Target, DUF2027 domain-containing protein from Sphingobacteriaceae: MNLKIGDLVRFVEEPIEGHITSIQANDVIGVTDDTGFEIPVLKTKVTLVHGNMRMPEDELEENTSTSNLPFVDKGIFIGVAGEQKNGVAKFYIINETSFELLVSVSVLSGTKVTGVFGNLIPTHDYAQFYMANFATVGKWPTFHIQIIQHSKTLQPRQQPLSKEFRVKPLDLINSKERVEMLNDKVWLYELDKEEEDIGLDKLKSHFISHRPNK
Starting binder, a 65-residue minibinder: QRFFDFFIYRILRDLERLLPRLRWTLEGYEFFRFLRRQALRHGDRRALREVNRMFRRFAQRRLQQ

The binder is a bundle of three helices, and it meets the target on two neighboring surfaces. One is made of strands and loops. It offers greasy side chains (the target's Phe11, Val28, Phe37, Ile39, Val41) beside acidic ones (the target's Glu14, Asp33, Asp34). The other is mostly helical and includes the target's Gly138, Lys139, Pro169, Leu170 and Ile173.

Helix 1 of the binder lies along the helical surface. Helix 2 runs through the middle, where the binder's Tyr29, Arg33 and Arg36 face the target's Asp33 to Phe37. Helix 3 covers the strands with Phe55, Arg62 and Leu63. The structures and the binding effects described here are plausible, but all are computed predictions, and none has been measured.

Each variant below changes the template, meaning the best design so far. A mutation joins the template only if it is predicted to improve binding.

## Variant 1: Thr25→Ile

Thr25→Ile likely makes the binder, relative to the template, a much looser binder. Thr25 sits in the loop between helices 1 and 2, where it only grazes the target's Ile173 and Ser175. Isoleucine is greasier and lacks threonine's hydroxyl group, which may suit this partly polar spot less well. The model cannot place the variant reliably, so its new contacts are unknown, and the slight old ones hardly account for so large a drop. The template is unchanged.

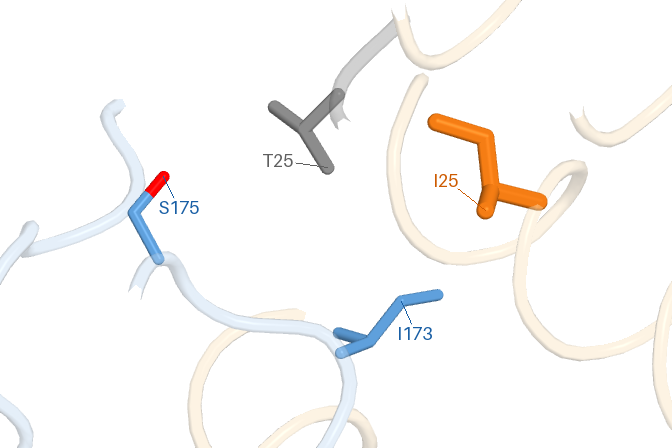
Close-up of Thr25→Ile, with the old side chain gray, the new one orange, and the target's Ile173 and Ser175 blue. Each close-up shows one of several predicted models, with close polar atoms joined by dashes; the text goes by what most predictions agree on, which may be fewer bonds.

## Variant 2: Leu15→Phe

Adding Leu15→Phe to the binder should make binding no different. Leu15, on helix 1, rests against the target's Leu170, one greasy side chain against another. Phenylalanine is also greasy but bulkier, and in the model it holds no lasting contact with the target. The whole binder also settles into a different pose, so the two interfaces cannot be compared contact by contact. The template keeps Leu15.

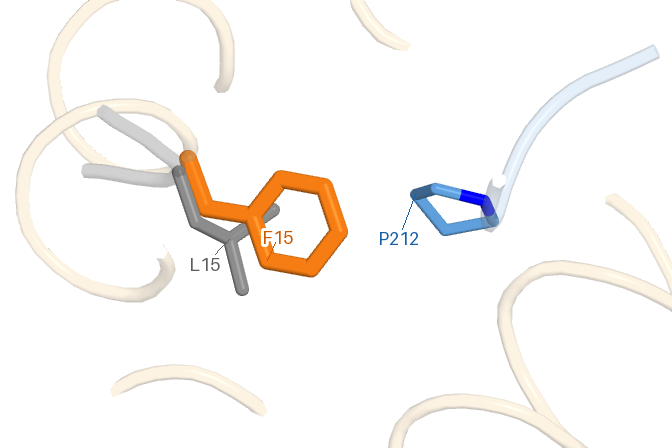
Close-up of Leu15→Phe, with the old binder laid onto the new pose and the target's Pro212 drawn.

## Variant 3: Tyr29→Leu

For this binder, Tyr29→Leu is predicted to hinder binding. Tyr29 is on helix 2, where its ring lies against the target's Ile16, Asp33 and Ile39 and its hydroxyl group hydrogen-bonds to Asp33. Leucine can still offer a greasy surface, but it cannot make that hydrogen bond, which probably contributes to the loss. The modelled position of the variant is too uncertain to show what replaces the old contacts. Tyr29 stays in the template.

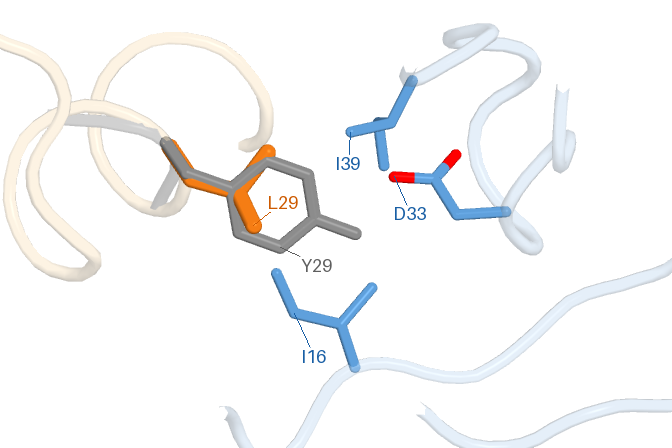
Close-up of Tyr29→Leu, with the variant laid onto the earlier pose and the target's Ile16, Asp33 and Ile39 drawn.

## Variant 4: Phe55→Pro

Next to the template, the Phe55→Pro variant is predicted to bind the target far worse. Phe55 belongs to helix 3 and presses its ring against the target's Phe37 and Ile39. Proline has no aromatic ring, and it usually disrupts a helix when placed inside one. Either effect could explain the size of the drop, and the model gives no dependable pose that would separate them. The template keeps Phe55.

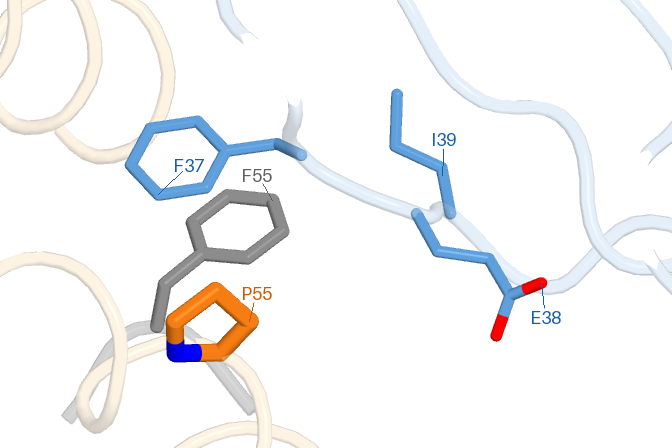
Close-up of Phe55→Pro, with the variant laid onto the earlier pose and the target's Phe37, Glu38 and Ile39 drawn.

## Variant 5: Arg33→Thr

With Arg33→Thr applied, binding to the target is presumably reduced. Arg33, on helix 2, forms salt bridges with the target's Asp33 and Asp34 and also lies against Thr35 and Phe37. Threonine is short and uncharged, so it cannot form a salt bridge with either aspartate. That loss of charge pairing is the likely reason, although the variant's own interface is not modelled with confidence. Arg33 remains.

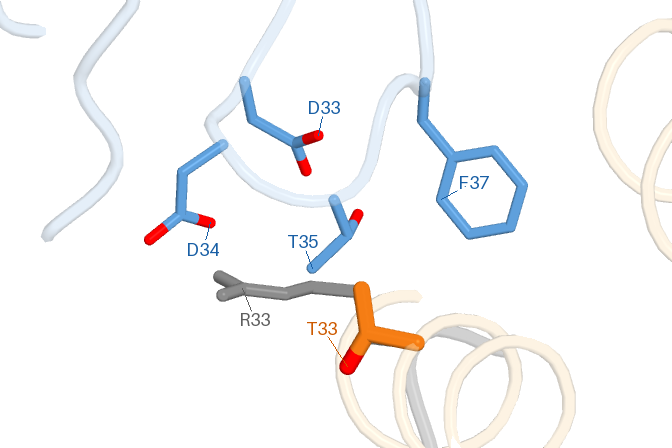
Close-up of Arg33→Thr, with the target's Asp33, Asp34, Thr35 and Phe37 drawn.

## Variant 6: Ala59→Met

Ala59→Met binding outlook: likely negative. Ala59 is on helix 3, where its small side chain just reaches the target's Glu38 and Pro40. Methionine is much longer and could add greasy contact, but only if there is room for it. One inference is that the space here is too tight. The model leaves the variant's placement unsettled, so this cannot be confirmed. The template keeps Ala59.

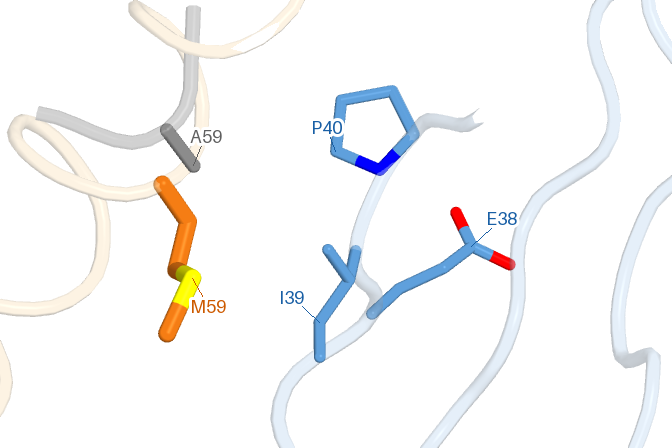
Close-up of Ala59→Met, with the target's Glu38, Ile39 and Pro40 drawn.

## Variant 7: Phe55→His

Phe55→His likely makes the binder, relative to the template, a looser binder. This is the helix 3 position that lies against the target's Phe37 and Ile39. Histidine keeps an aromatic ring, but a smaller and more polar one, which probably suits these two greasy neighbors less well. The predicted drop is smaller than with proline at the same position. Here too the variant's pose is uncertain, and Phe55 stays.

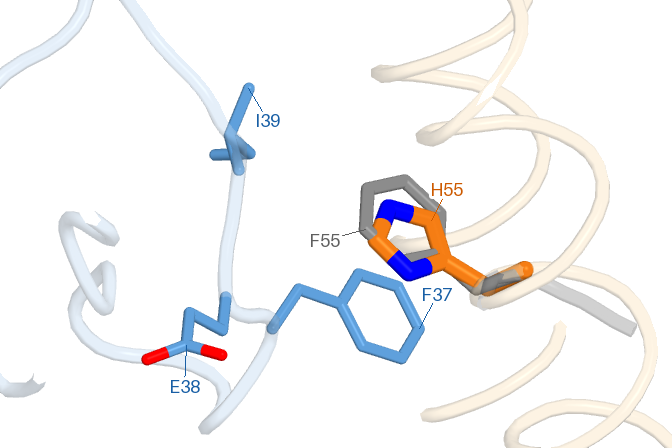
Close-up of Phe55→His, with the target's Phe37, Glu38 and Ile39 drawn.

## Variant 8: Arg62→Glu

Adding Arg62→Glu to the binder should make binding weaker. Arg62, near the end of helix 3, does several jobs at once. It lies against the target's Phe11 and Val41, forms a salt bridge with Glu14, and hydrogen-bonds to the backbone of Pro40. Glutamate reverses the charge, so the attraction to the target's Glu14 would become repulsion, a likely cause of the loss. The new contacts are not reliably modelled. Arg62 is kept.

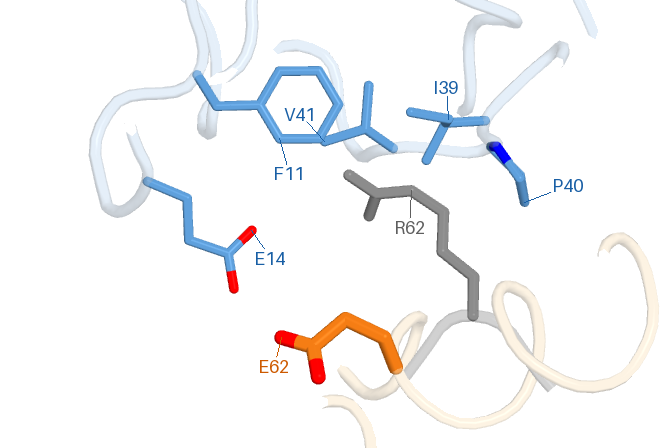
Close-up of Arg62→Glu, with the target's Phe11, Glu14, Ile39, Pro40 and Val41 drawn.

## Variant 9: Arg36→Lys

For this binder, Arg36→Lys is predicted to help binding, and by a large margin. Arg36, on helix 2, hydrogen-bonds to the backbone of the target's Thr35 and lies against Thr35, Gly36 and Phe37. Lysine keeps the positive charge, the hydrogen bond, and the contact with Thr35 and Phe37, losing only the contact with the target's Gly36. The contacts show why lysine is tolerated, but not why it should be so much better. Lys36 is carried forward in the new template.

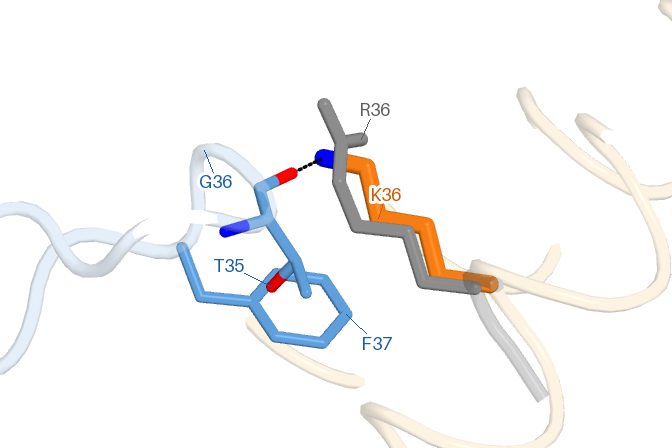
Close-up of Arg36→Lys, with the target's Thr35, Gly36 and Phe37 drawn.

## Variant 10: Tyr29→Leu, on the new template

Next to the template, the Tyr29→Leu variant is predicted to bind the target far worse. This is the same mutation as in variant 3, now made beside Lys36, and this time the model shows an interface. Leu29 still touches the target's Ile16 and Ile39, but contact with Asp33, including the hydrogen bond, is gone. The pose also shifts: the binder's Arg33 loses its salt bridge with the target's Asp34, and Phe34 loses Phe134 and Ala135. The missing polar contact probably matters, alongside these wider losses. Tyr29 stays.

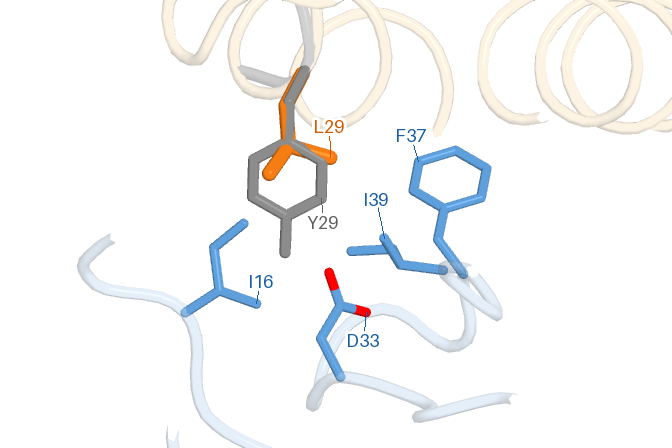
Close-up of Tyr29→Leu, with the old binder laid onto the new pose and the target's Ile16, Asp33, Phe37 and Ile39 drawn.

## Variant 11: Arg62→Asp

With Arg62→Asp applied, binding to the target is presumably reduced. Arg62 still has the roles described in variant 8, including its salt bridge with the target's Glu14. Aspartate is shorter than arginine and carries the opposite charge, so it cannot replace that pairing. In the model it holds no lasting contact with the target, and the binder takes up a different pose. The template keeps Arg62.

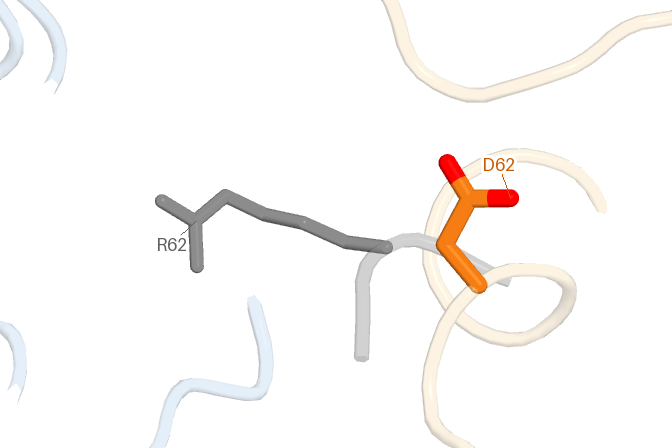
Close-up of Arg62→Asp, with the old binder laid onto the new pose and no target residue near enough to be drawn.

## Variant 12: Asn52→Asp

Asn52→Asp binding outlook: likely positive. Asn52 is on helix 3, at the margin of the interface, where it only brushes the target's Phe37. Aspartate is nearly the same size but adds a negative charge, and it brushes Phe37 in the same way. The contacts therefore do not explain the gain. Asp52 joins Lys36 in the template.

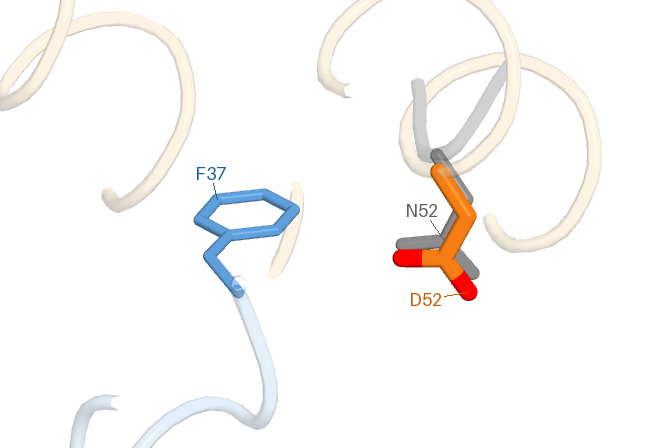
Close-up of Asn52→Asp, with the target's Phe37 drawn.

## Variant 13: Phe6→Arg

Phe6→Arg likely makes the binder, relative to the template, a looser binder. Phe6 is on helix 1 and has no lasting contact with the target, and neither does the arginine that replaces it. The neighboring Phe7 even gains contact with the target's Pro169. Swapping a greasy ring for a charged chain may disturb the binder itself, but the target contacts do not show the cause. Phe6 is retained.

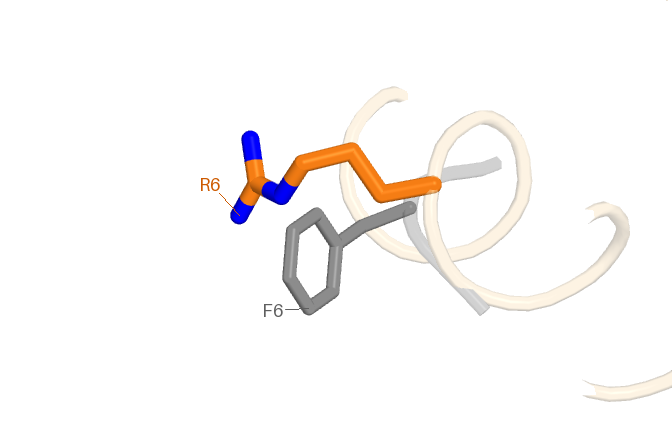
Close-up of Phe6→Arg, with no target residue near enough to be drawn.

## Variant 14: Arg10→Ala

Adding Arg10→Ala to the binder should make binding weaker. Arg10, also on helix 1, makes no steady contact with the target, and the much smaller, uncharged alanine makes none either. The one change noted at the interface is a gain, with the binder's Phe34 now touching the target's Gln84. Nothing in these contacts accounts for the loss. Arg10 stays in the template.

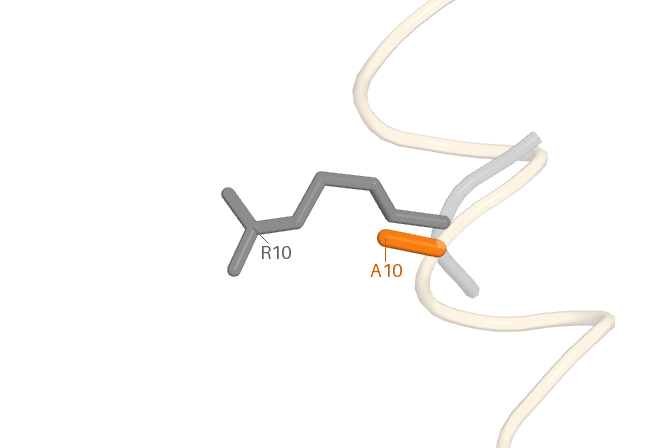
Close-up of Arg10→Ala, with no target residue near enough to be drawn.

## Variant 15: Gln38→Arg

For this binder, Gln38→Arg is predicted to be binding-neutral. Gln38, on helix 2, does not hold onto the target. Arginine forms a salt bridge with the target's Asp125, and as the pose shifts, the binder's Arg41 and His42 reach Asp125 too, with Arg41 also touching Pro122. These opposite-charge contacts look favorable, yet they bring no predicted net gain. Perhaps the shift costs something elsewhere. The template keeps Gln38.

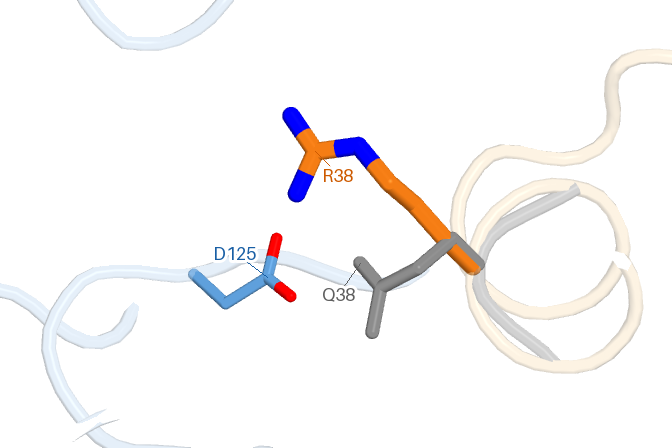
Close-up of Gln38→Arg, with the old binder laid onto the new pose and the target's Asp125 drawn.

## Variant 16: Leu40→Arg

Next to the template, the Leu40→Arg variant is predicted to bind the target worse. Leu40 lies toward the end of helix 2 without steady contact with the target. Arginine reaches the target and hydrogen-bonds to the backbone of Thr35, so the variant gains a contact and still loses ground. Leucine's greasy side chain may be useful within the binder, though the target contacts cannot show that. Leu40 remains.

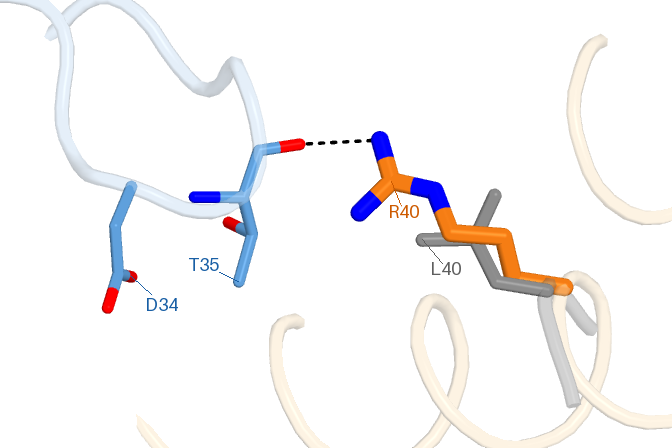
Close-up of Leu40→Arg, with the target's Asp34 and Thr35 drawn.

## Variant 17: Phe3→Glu

With Phe3→Glu applied, binding to the target is presumably much reduced. Phe3, near the start of helix 1, lies against the target's Lys139. Glutamate stays in contact with that lysine and adds a salt bridge to it, while the binder's Arg21 and Phe34 gain contacts with the target's Phe207 and Gln84. On charge alone this should help, so the listed contacts do not explain the drop. Losing the large greasy ring is one possible cause. Phe3 stays.

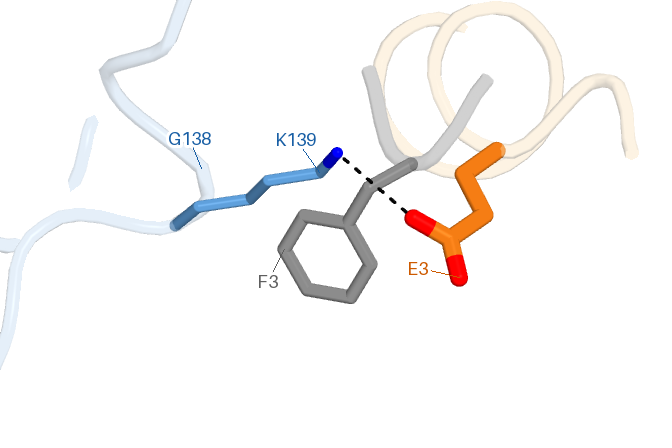
Close-up of Phe3→Glu, with the target's Gly138 and Lys139 drawn.

## The best design and what this target wants

The best design overall is the template from variant 12, which carries Arg36→Lys and Asn52→Asp. It is predicted to bind far better than the starting binder, with a confidently modelled interface.

Final binder: QRFFDFFIYRILRDLERLLPRLRWTLEGYEFFRFLKRQALRHGDRRALREVDRMFRRFAQRRLQQ

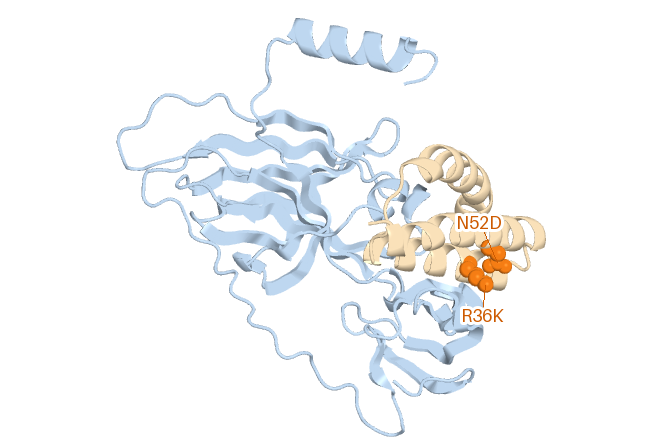
The whole final complex, with the target pale blue, the binder pale orange, and the side chains that differ from the start shown as orange spheres.

The predictions favor matching the mixed character of the strand surface. Near the target's acidic residues, they favor positive charge at binder positions 33 and 62: threonine at 33 and either acid at 62 are all predicted to weaken binding. Position 36 also suits a long, positive side chain that can reach the backbone of the target's Thr35, with lysine well ahead of arginine for reasons the contacts leave open.

Position 29 calls for tyrosine, which combines a ring with a hydroxyl group that can bond to the target's Asp33; leucine falls short on both templates. Position 55 wants a large, greasy aromatic ring against the target's Phe37 and Ile39, since histidine and proline both do worse. Phenylalanine is also favored over glutamate at position 3, despite the salt bridge glutamate gains.

Other positions call for caution. Threonine at 25 and the small alanine at 59 are best kept, judging from the one replacement tried at each. Position 15 accepts phenylalanine, though in a different pose, and position 52 prefers aspartate for no visible reason. Changes at Phe6, Arg10 and Leu40 are predicted to hurt even though these residues have no steady contact with the target, so a residue away from the interface is not automatically free to change. Nor is a new contact a sure gain, as the arginines tried at 38 and 40 show.

Several residues with modelled contacts, including the binder's Trp24, Glu27, Phe31 and Leu63, are never varied here, so their importance remains untested even by prediction.